# Nanobody substitutions against an enoyl-CoA hydratase

The target is an enoyl-CoA hydratase from Actinomycetes: MAAIRAFPRPVVGAVNGPAAGVGVSLALACDLTVATKSSYFLVALTKVGLMPDGGATALVAASIGRARAMKMALLAERLPAREALTAGLIADVYSDDEFASAVENLTRRLTNGPGDASRWTKDAVNDATLTELDNAFARERNGQLELLATPDFEEGVTAFRKKRPAAFRRT

The starting nanobody, numbered sequentially along its chain: EVQLVESGGGLVQAGGSLGLSCSASGLTVIPYLMGWYRQAPGKQREFVARITVQGIIAYADTVKGRFTISRDNAKNTVYLQMNSLKPEDTAVYYCSSLTDVIDLYWGQGTLVTVSS

All structures and effects described here come from computation, not from experiment.

## Y32W, A58N, T99D and I102V

True or false: Y32W, A58N, T99D and I102V together would boost the nanobody's affinity for the target.

Prediction: False; computed affinity falls sharply. In CDR1, binder Y32 hydrogen-bonds to target D53 and Q144. Tryptophan reaches target L50 but loses the Q144 bond. Binder N58 only grazes target L148, V102 gives up target L45 and F160 while gaining K47, and position 99 makes no lasting contact either way. The starting design remains the template, the best design so far and the parent of the next mutant.

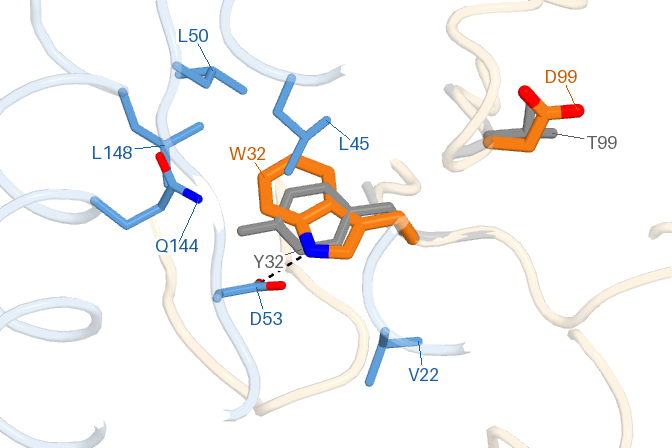
Y32W and T99D, with old side chains in gray, new ones in orange and target residues, including L45, D53 and Q144, in blue. Dashes in these pictures mark polar contacts in a single prediction; only those that persist from model to model count as bonds in the text.

## L33N and T52A

Where does the L33N, T52A mutant land relative to the template?

Prediction: Far below it. In the template, binder L33 rests against target L148 and F153, and binder T52 also meets L148. The mutant cannot be placed reliably on the target. A polar residue and a shorter one may leave this hydrophobic patch poorly covered.

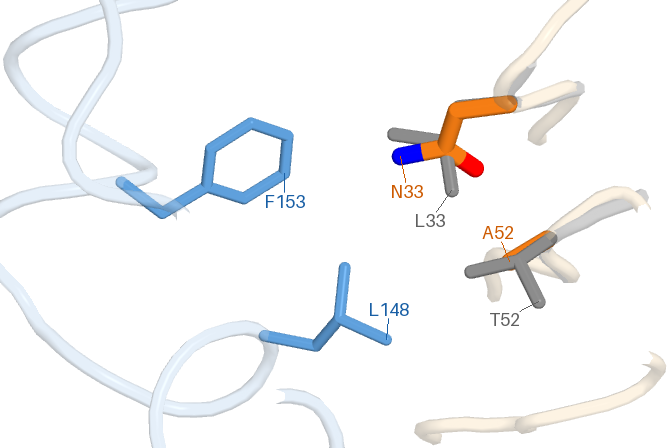
L33N and T52A, laid onto the template's pose beside target L148 and F153.

## Y32Q and D103Y

Are Y32Q and D103Y harmful or helpful to the complex?

Prediction: Very harmful, with no dependable binding mode. Binder D103 only brushes target F160, whereas Y32 lies against target L45 and D53 and bonds to D53 and Q144. Trading that ring for a flexible glutamine is the likelier cause, though the substitutions are not tested separately.

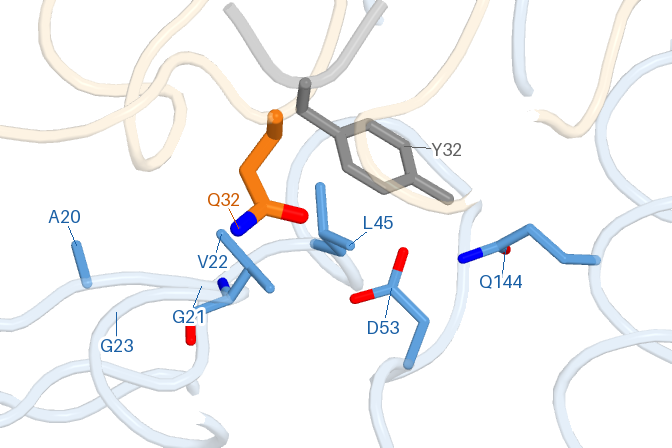
Y32Q near target L45, D53 and Q144.

## L98P and V101S

How would you describe the impact of L98P and V101S on binding?

Prediction: Strongly negative, most likely. Both CDR3 residues make only light contact in the template, L98 with target V48 and F153, and V101 with target A20 and L42. Those contacts do not explain why the mutant has no convincing pose. Proline might distort the loop's backbone.

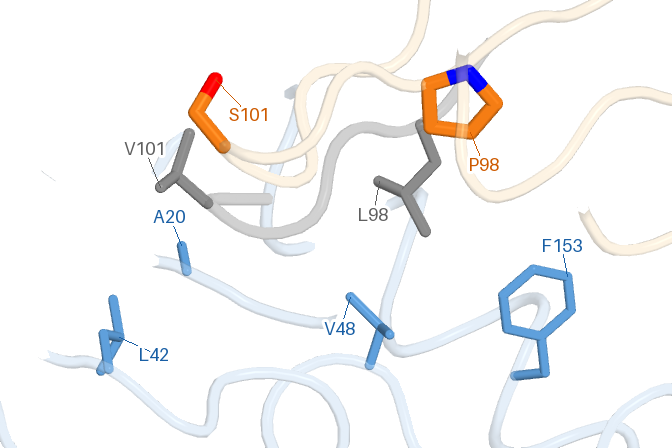
V101S and L98P with target A20, L42, V48 and F153.

## Y32L and D100M

True or false: Y32L with D100M would raise affinity.

Prediction: False; expected affinity drops steeply, and the mutant's position is uncertain. Binder D100 normally sits against target loop residues A20 and G21 and hydrogen-bonds to the backbone of V22. Replacing both it and Y32 with hydrophobic residues probably removes polar anchors.

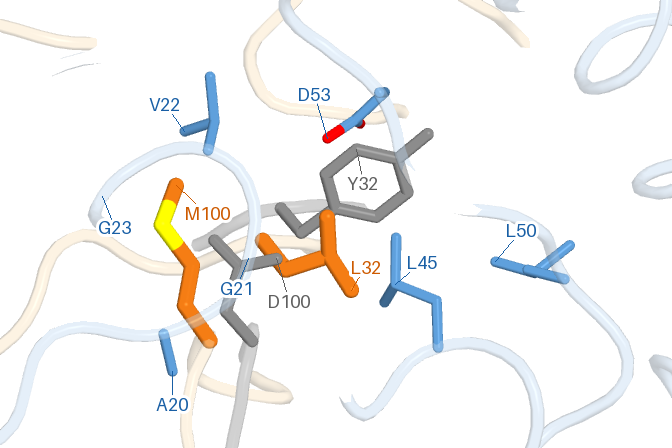
D100M and Y32L with target A20, G21, V22, L45 and D53.

## Y32N and V53L

Where does the Y32N, V53L mutant stand against the template?

Prediction: Below it. Binder N32 still bonds to target D53 but loses the ring's packing and the bond to target Q144. Binder D100 also ends up near the like-charged target D53. In CDR2, L53 meets target V22 more fully than valine does, apparently too little to compensate.

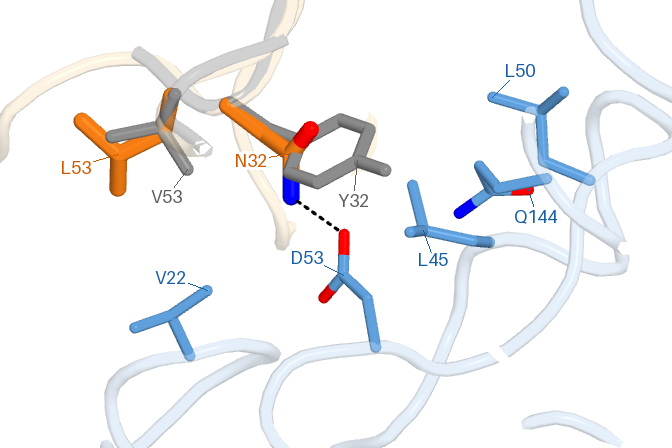
Y32N and V53L with target V22, L45, D53 and Q144.

## L98M and I102D

Do L98M and I102D harm or help the complex?

Prediction: They harm it. Binder I102 nestles among target A44, L45, V48 and F160, but aspartate only skims F160, as might be expected of a charge on a nonpolar surface. M98 makes little contact, like the leucine it replaces. Binder V101 gains some packing, while D100 loses its bond to target V22.

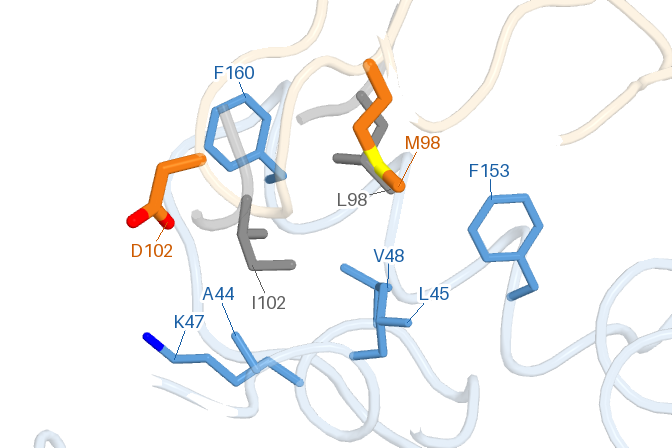
I102D and L98M with target A44, L45, V48, F153 and F160.

## L33D and I102V

What impact do L33D and I102V have on binding?

Prediction: Most likely a severely negative one. No reliable complex emerges, so the new contacts are unknown. Aspartate would put a charge where binder L33 covers target L148 and F153, which seems more disruptive than shortening I102 by one carbon.

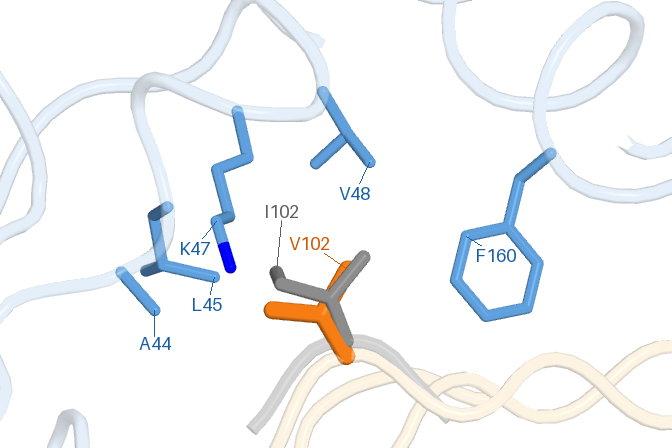
I102V with target A44, L45, K47, V48 and F160.

## L33A, Q54R, I56T and D100Y

True or false: combining L33A, Q54R, I56T and D100Y would strengthen binding.

Prediction: False; modelled binding is far weaker. Binder A33 no longer reaches target L148 and F153, T56 loses target R141 and Q144, and R54 merely grazes target G54. Y100 packs broadly and bonds to target D53, but the bond to the target V22 backbone is gone. Binder Y32 and R50 also lose their hydrogen bonds to target D53 and L148, respectively. The new contacts seem unable to make up for so many losses.

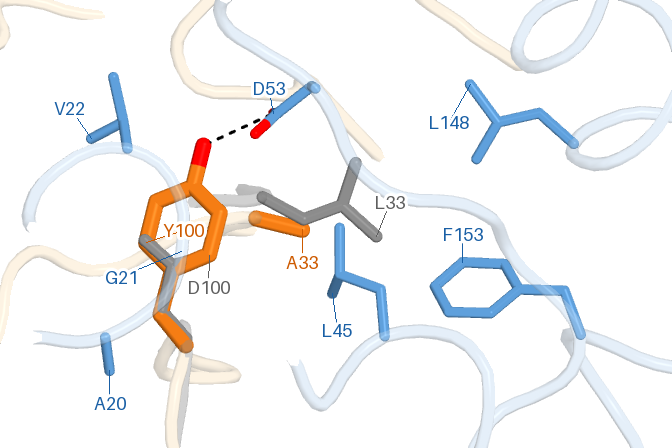
D100Y and L33A with target A20, V22, D53, L148 and F153.

## L33K and L98R

Where do L33K and L98R leave the mutant relative to the template?

Prediction: Far below it, without a trustworthy pose. Both binder leucines face hydrophobic target residues, L33 lying on L148 and F153, and L98 just reaching V48 and F153. Positive charges are probably costly to bury there.

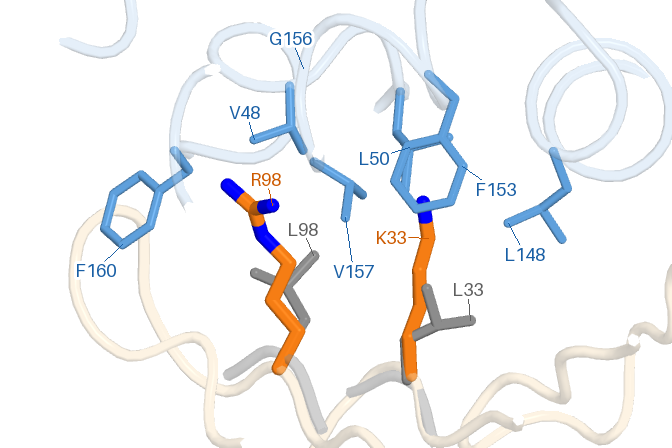
L33K and L98R, overlaid on the template's pose near target V48, L148 and F153.

## Y32H and L98I

Is the pairing of Y32H and L98I harmful or helpful?

Prediction: Harmful. Binder H32 keeps the contact with target L45 and the bond to D53, but not the bond to Q144. I98 gains packing against target F153. The smaller ring at position 32 may be unable to bridge both polar partners.

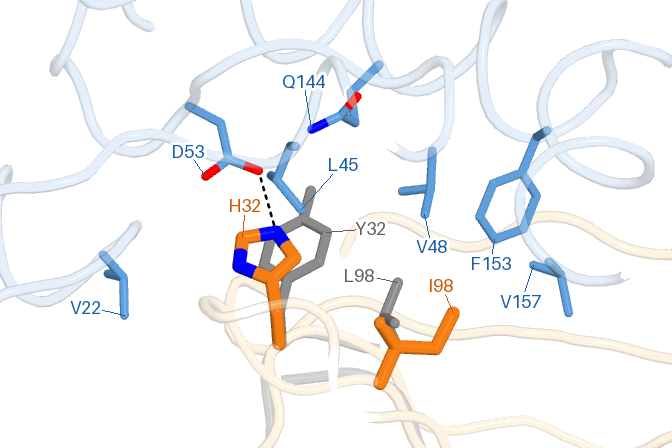
Y32H and L98I with target L45, D53, Q144 and F153.

## Y32W and A58N

How would you describe the impact of just Y32W and A58N?

Prediction: Negative, most likely. Binder W32 again packs more widely than tyrosine yet lacks the bond to target Q144. N58 stays against target L148, and binder I102 slips off target L45. The setback is smaller than in the first mutant, suggesting that T99D, I102V or both add to the damage there.

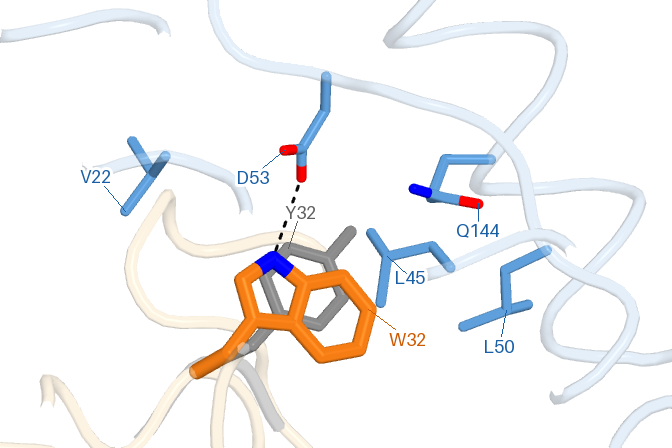
Y32W with target L45, L50, D53 and Q144.

## R50I and I56L

True or false: R50I and I56L in CDR2 would boost affinity.

Prediction: True, computed affinity goes up, and this mutant becomes the template. Binder I50 keeps target F153 but gives up arginine's salt bridge with E154 and its hydrogen bond and packing with L148. L56 holds target R141, Q144 and L145, though it and binder L33 both lose L148.

Elsewhere, binder Y37, R45 and L98 settle against target V157, R161 and V48, respectively. A closer overall fit may outweigh the lost polar contacts, but neither substitution can take the credit alone.

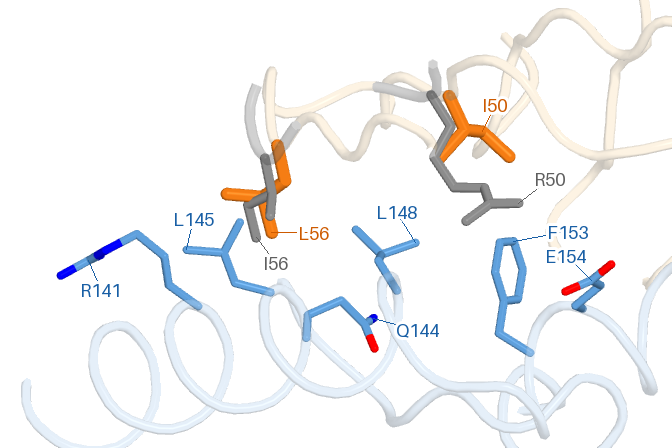
I56L and R50I with target R141, Q144, L145, L148, F153 and E154.

## V101N and L104A

Where does the V101N, L104A mutant land relative to the new template?

Prediction: Below it. Binder L104 leans on target F160 and R161, and alanine reaches neither. The newly gained packing against target V157, R161 and V48 also disappears. Position 101 makes only glancing contact before and after, so the shortened 104 is the more plausible cause.

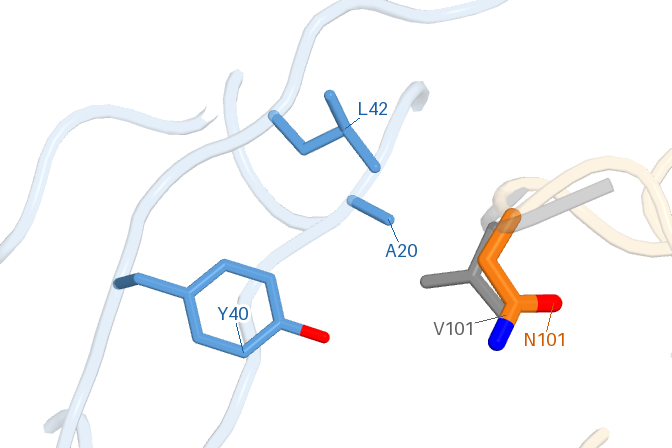
V101N with target A20, Y40 and L42.

## V53Y and D100K

Are V53Y and D100K harmful or helpful to the complex?

Prediction: Very harmful. Binder K100 leaves target A20 and G21, loses the V22 backbone bond and only brushes A44. Aspartate can accept a hydrogen bond from a backbone amide, while lysine's side chain cannot, which may explain much of the drop. Binder Y53 also loses valine's faint contact with target V22.

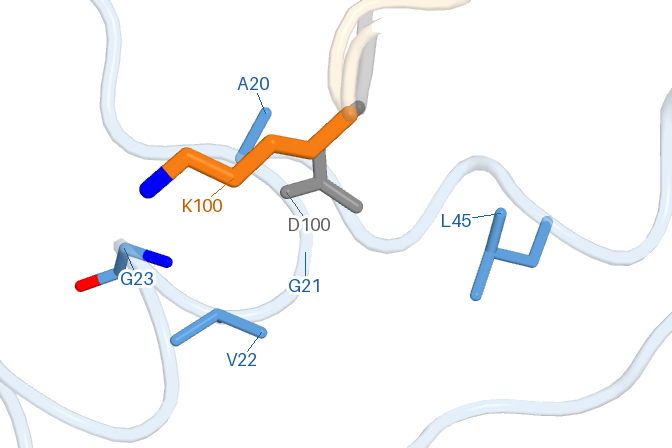
D100K with target A20, G21, V22 and G23.

## Q54L and I102V

What is the impact of Q54L and I102V on binding?

Prediction: Positive, most likely, and both join the template. Binder Q54 hardly meets the target, whereas leucine lies against target V22 and D53, and its neighbour V53 closes onto V22 as well. V102 retains target A44, K47 and F160 but loses L45, and binder A58 and L98 lose some packing. Better coverage of V22 is a reasonable explanation, although Q54L is not tested alone.

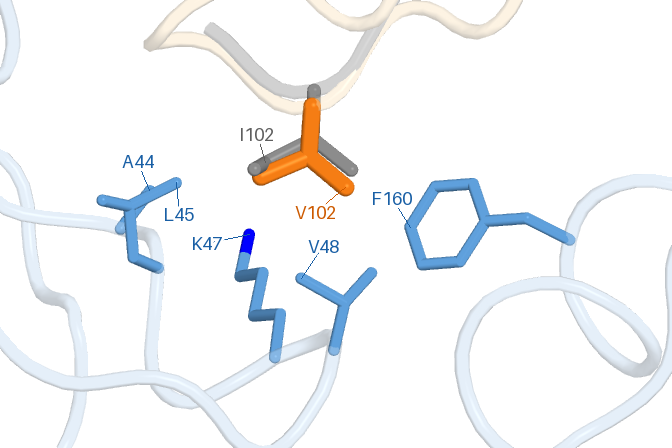
I102V among target A44, L45, K47, V48 and F160.

## V29F, I30N, V101A and D103E

True or false: V29F, I30N, V101A and D103E would increase affinity.

Prediction: True, expected affinity rises, and all four are carried forward. Binder V29 has no stable contact, but phenylalanine reaches target loop residues P18 and A20. Positions 30 and 103 stay off the target, and A101 remains at its edge. Binder L98 regains target V48, and V102 picks up target L45. The added aromatic contact is the most direct candidate for the gain, though the other substitutions could help shape the loops.

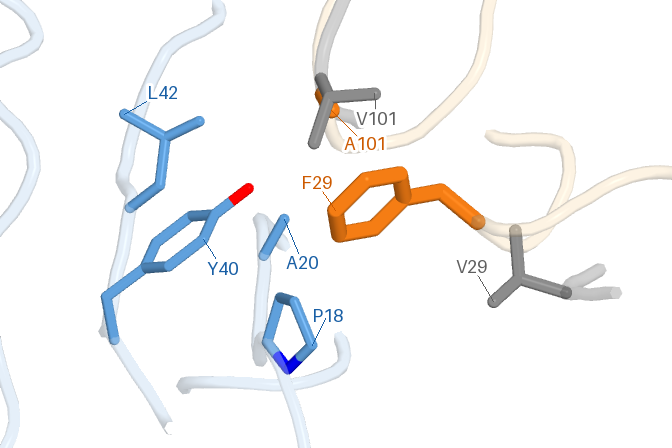
V29F and V101A with target P18, A20, Y40 and L42.

## L56I and L104G

Where does the L56I, L104G mutant rank against the template?

Prediction: Below it. Isoleucine at binder position 56 keeps leucine's partners and restores contact with target L148. Glycine at 104, however, has no side chain to lay against target F160 and R161, and it may loosen CDR3. That loss probably dominates.

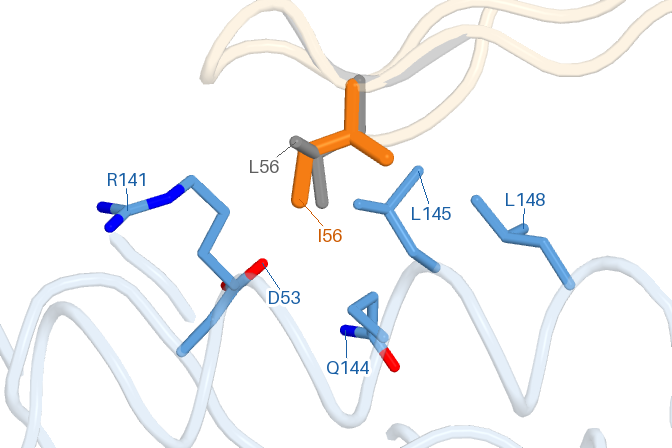
L56I with target R141, Q144, L145 and L148.

## The resulting design

Which design comes out best overall?

Prediction: The one carrying V29F, I30N, R50I, Q54L, I56L, V101A, I102V and D103E. It ranks far above the starting nanobody, and its interface is modelled with confidence.

Its sequence: EVQLVESGGGLVQAGGSLGLSCSASGLTFNPYLMGWYRQAPGKQREFVAIITVLGLIAYADTVKGRFTISRDNAKNTVYLQMNSLKPEDTAVYYCSSLTDAVELYWGQGTLVTVSS

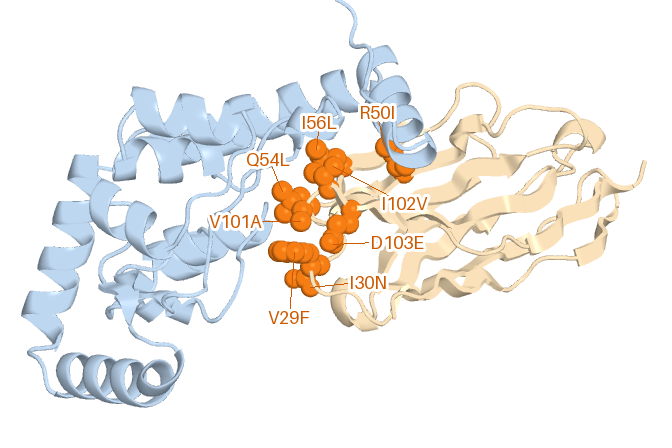
The whole final complex, with the target in pale blue, the binder in pale orange and the side chains that differ from the start as orange spheres.

## What does this target want from a binder?

The predictions favor polar anchors set within broad hydrophobic contact. Binder Y32 packs against target V22, L45 and D53 while hydrogen-bonding to D53 and Q144. Binder D100 fits against target A20 and G21 and bonds to the V22 backbone. Every mutant that replaces either anchor ranks lower, though each also carries other substitutions.

Along the target's helices, the predictions favor aliphatic binder side chains: L33 and I50 at target F153 and neighbouring L148, leucine at 56 against target R141, Q144 and L145, valine or isoleucine at 102 by target A44, L45, V48 and F160, and leucine at 104 over target F160 and R161. They also favor designs that extend nonpolar coverage to the target stretch from P18 to V22, as binder F29 and L54 do. The salt bridge to target E154 appears dispensable.

The changes to avoid, judging from mutants predicted to bind less well, are charged, polar or very small residues at binder position 33, aspartate at 102, alanine or glycine at 104, and proline or arginine at 98. Extra packing is not expected to pay when it costs the hydrogen bonds of Y32 or D100.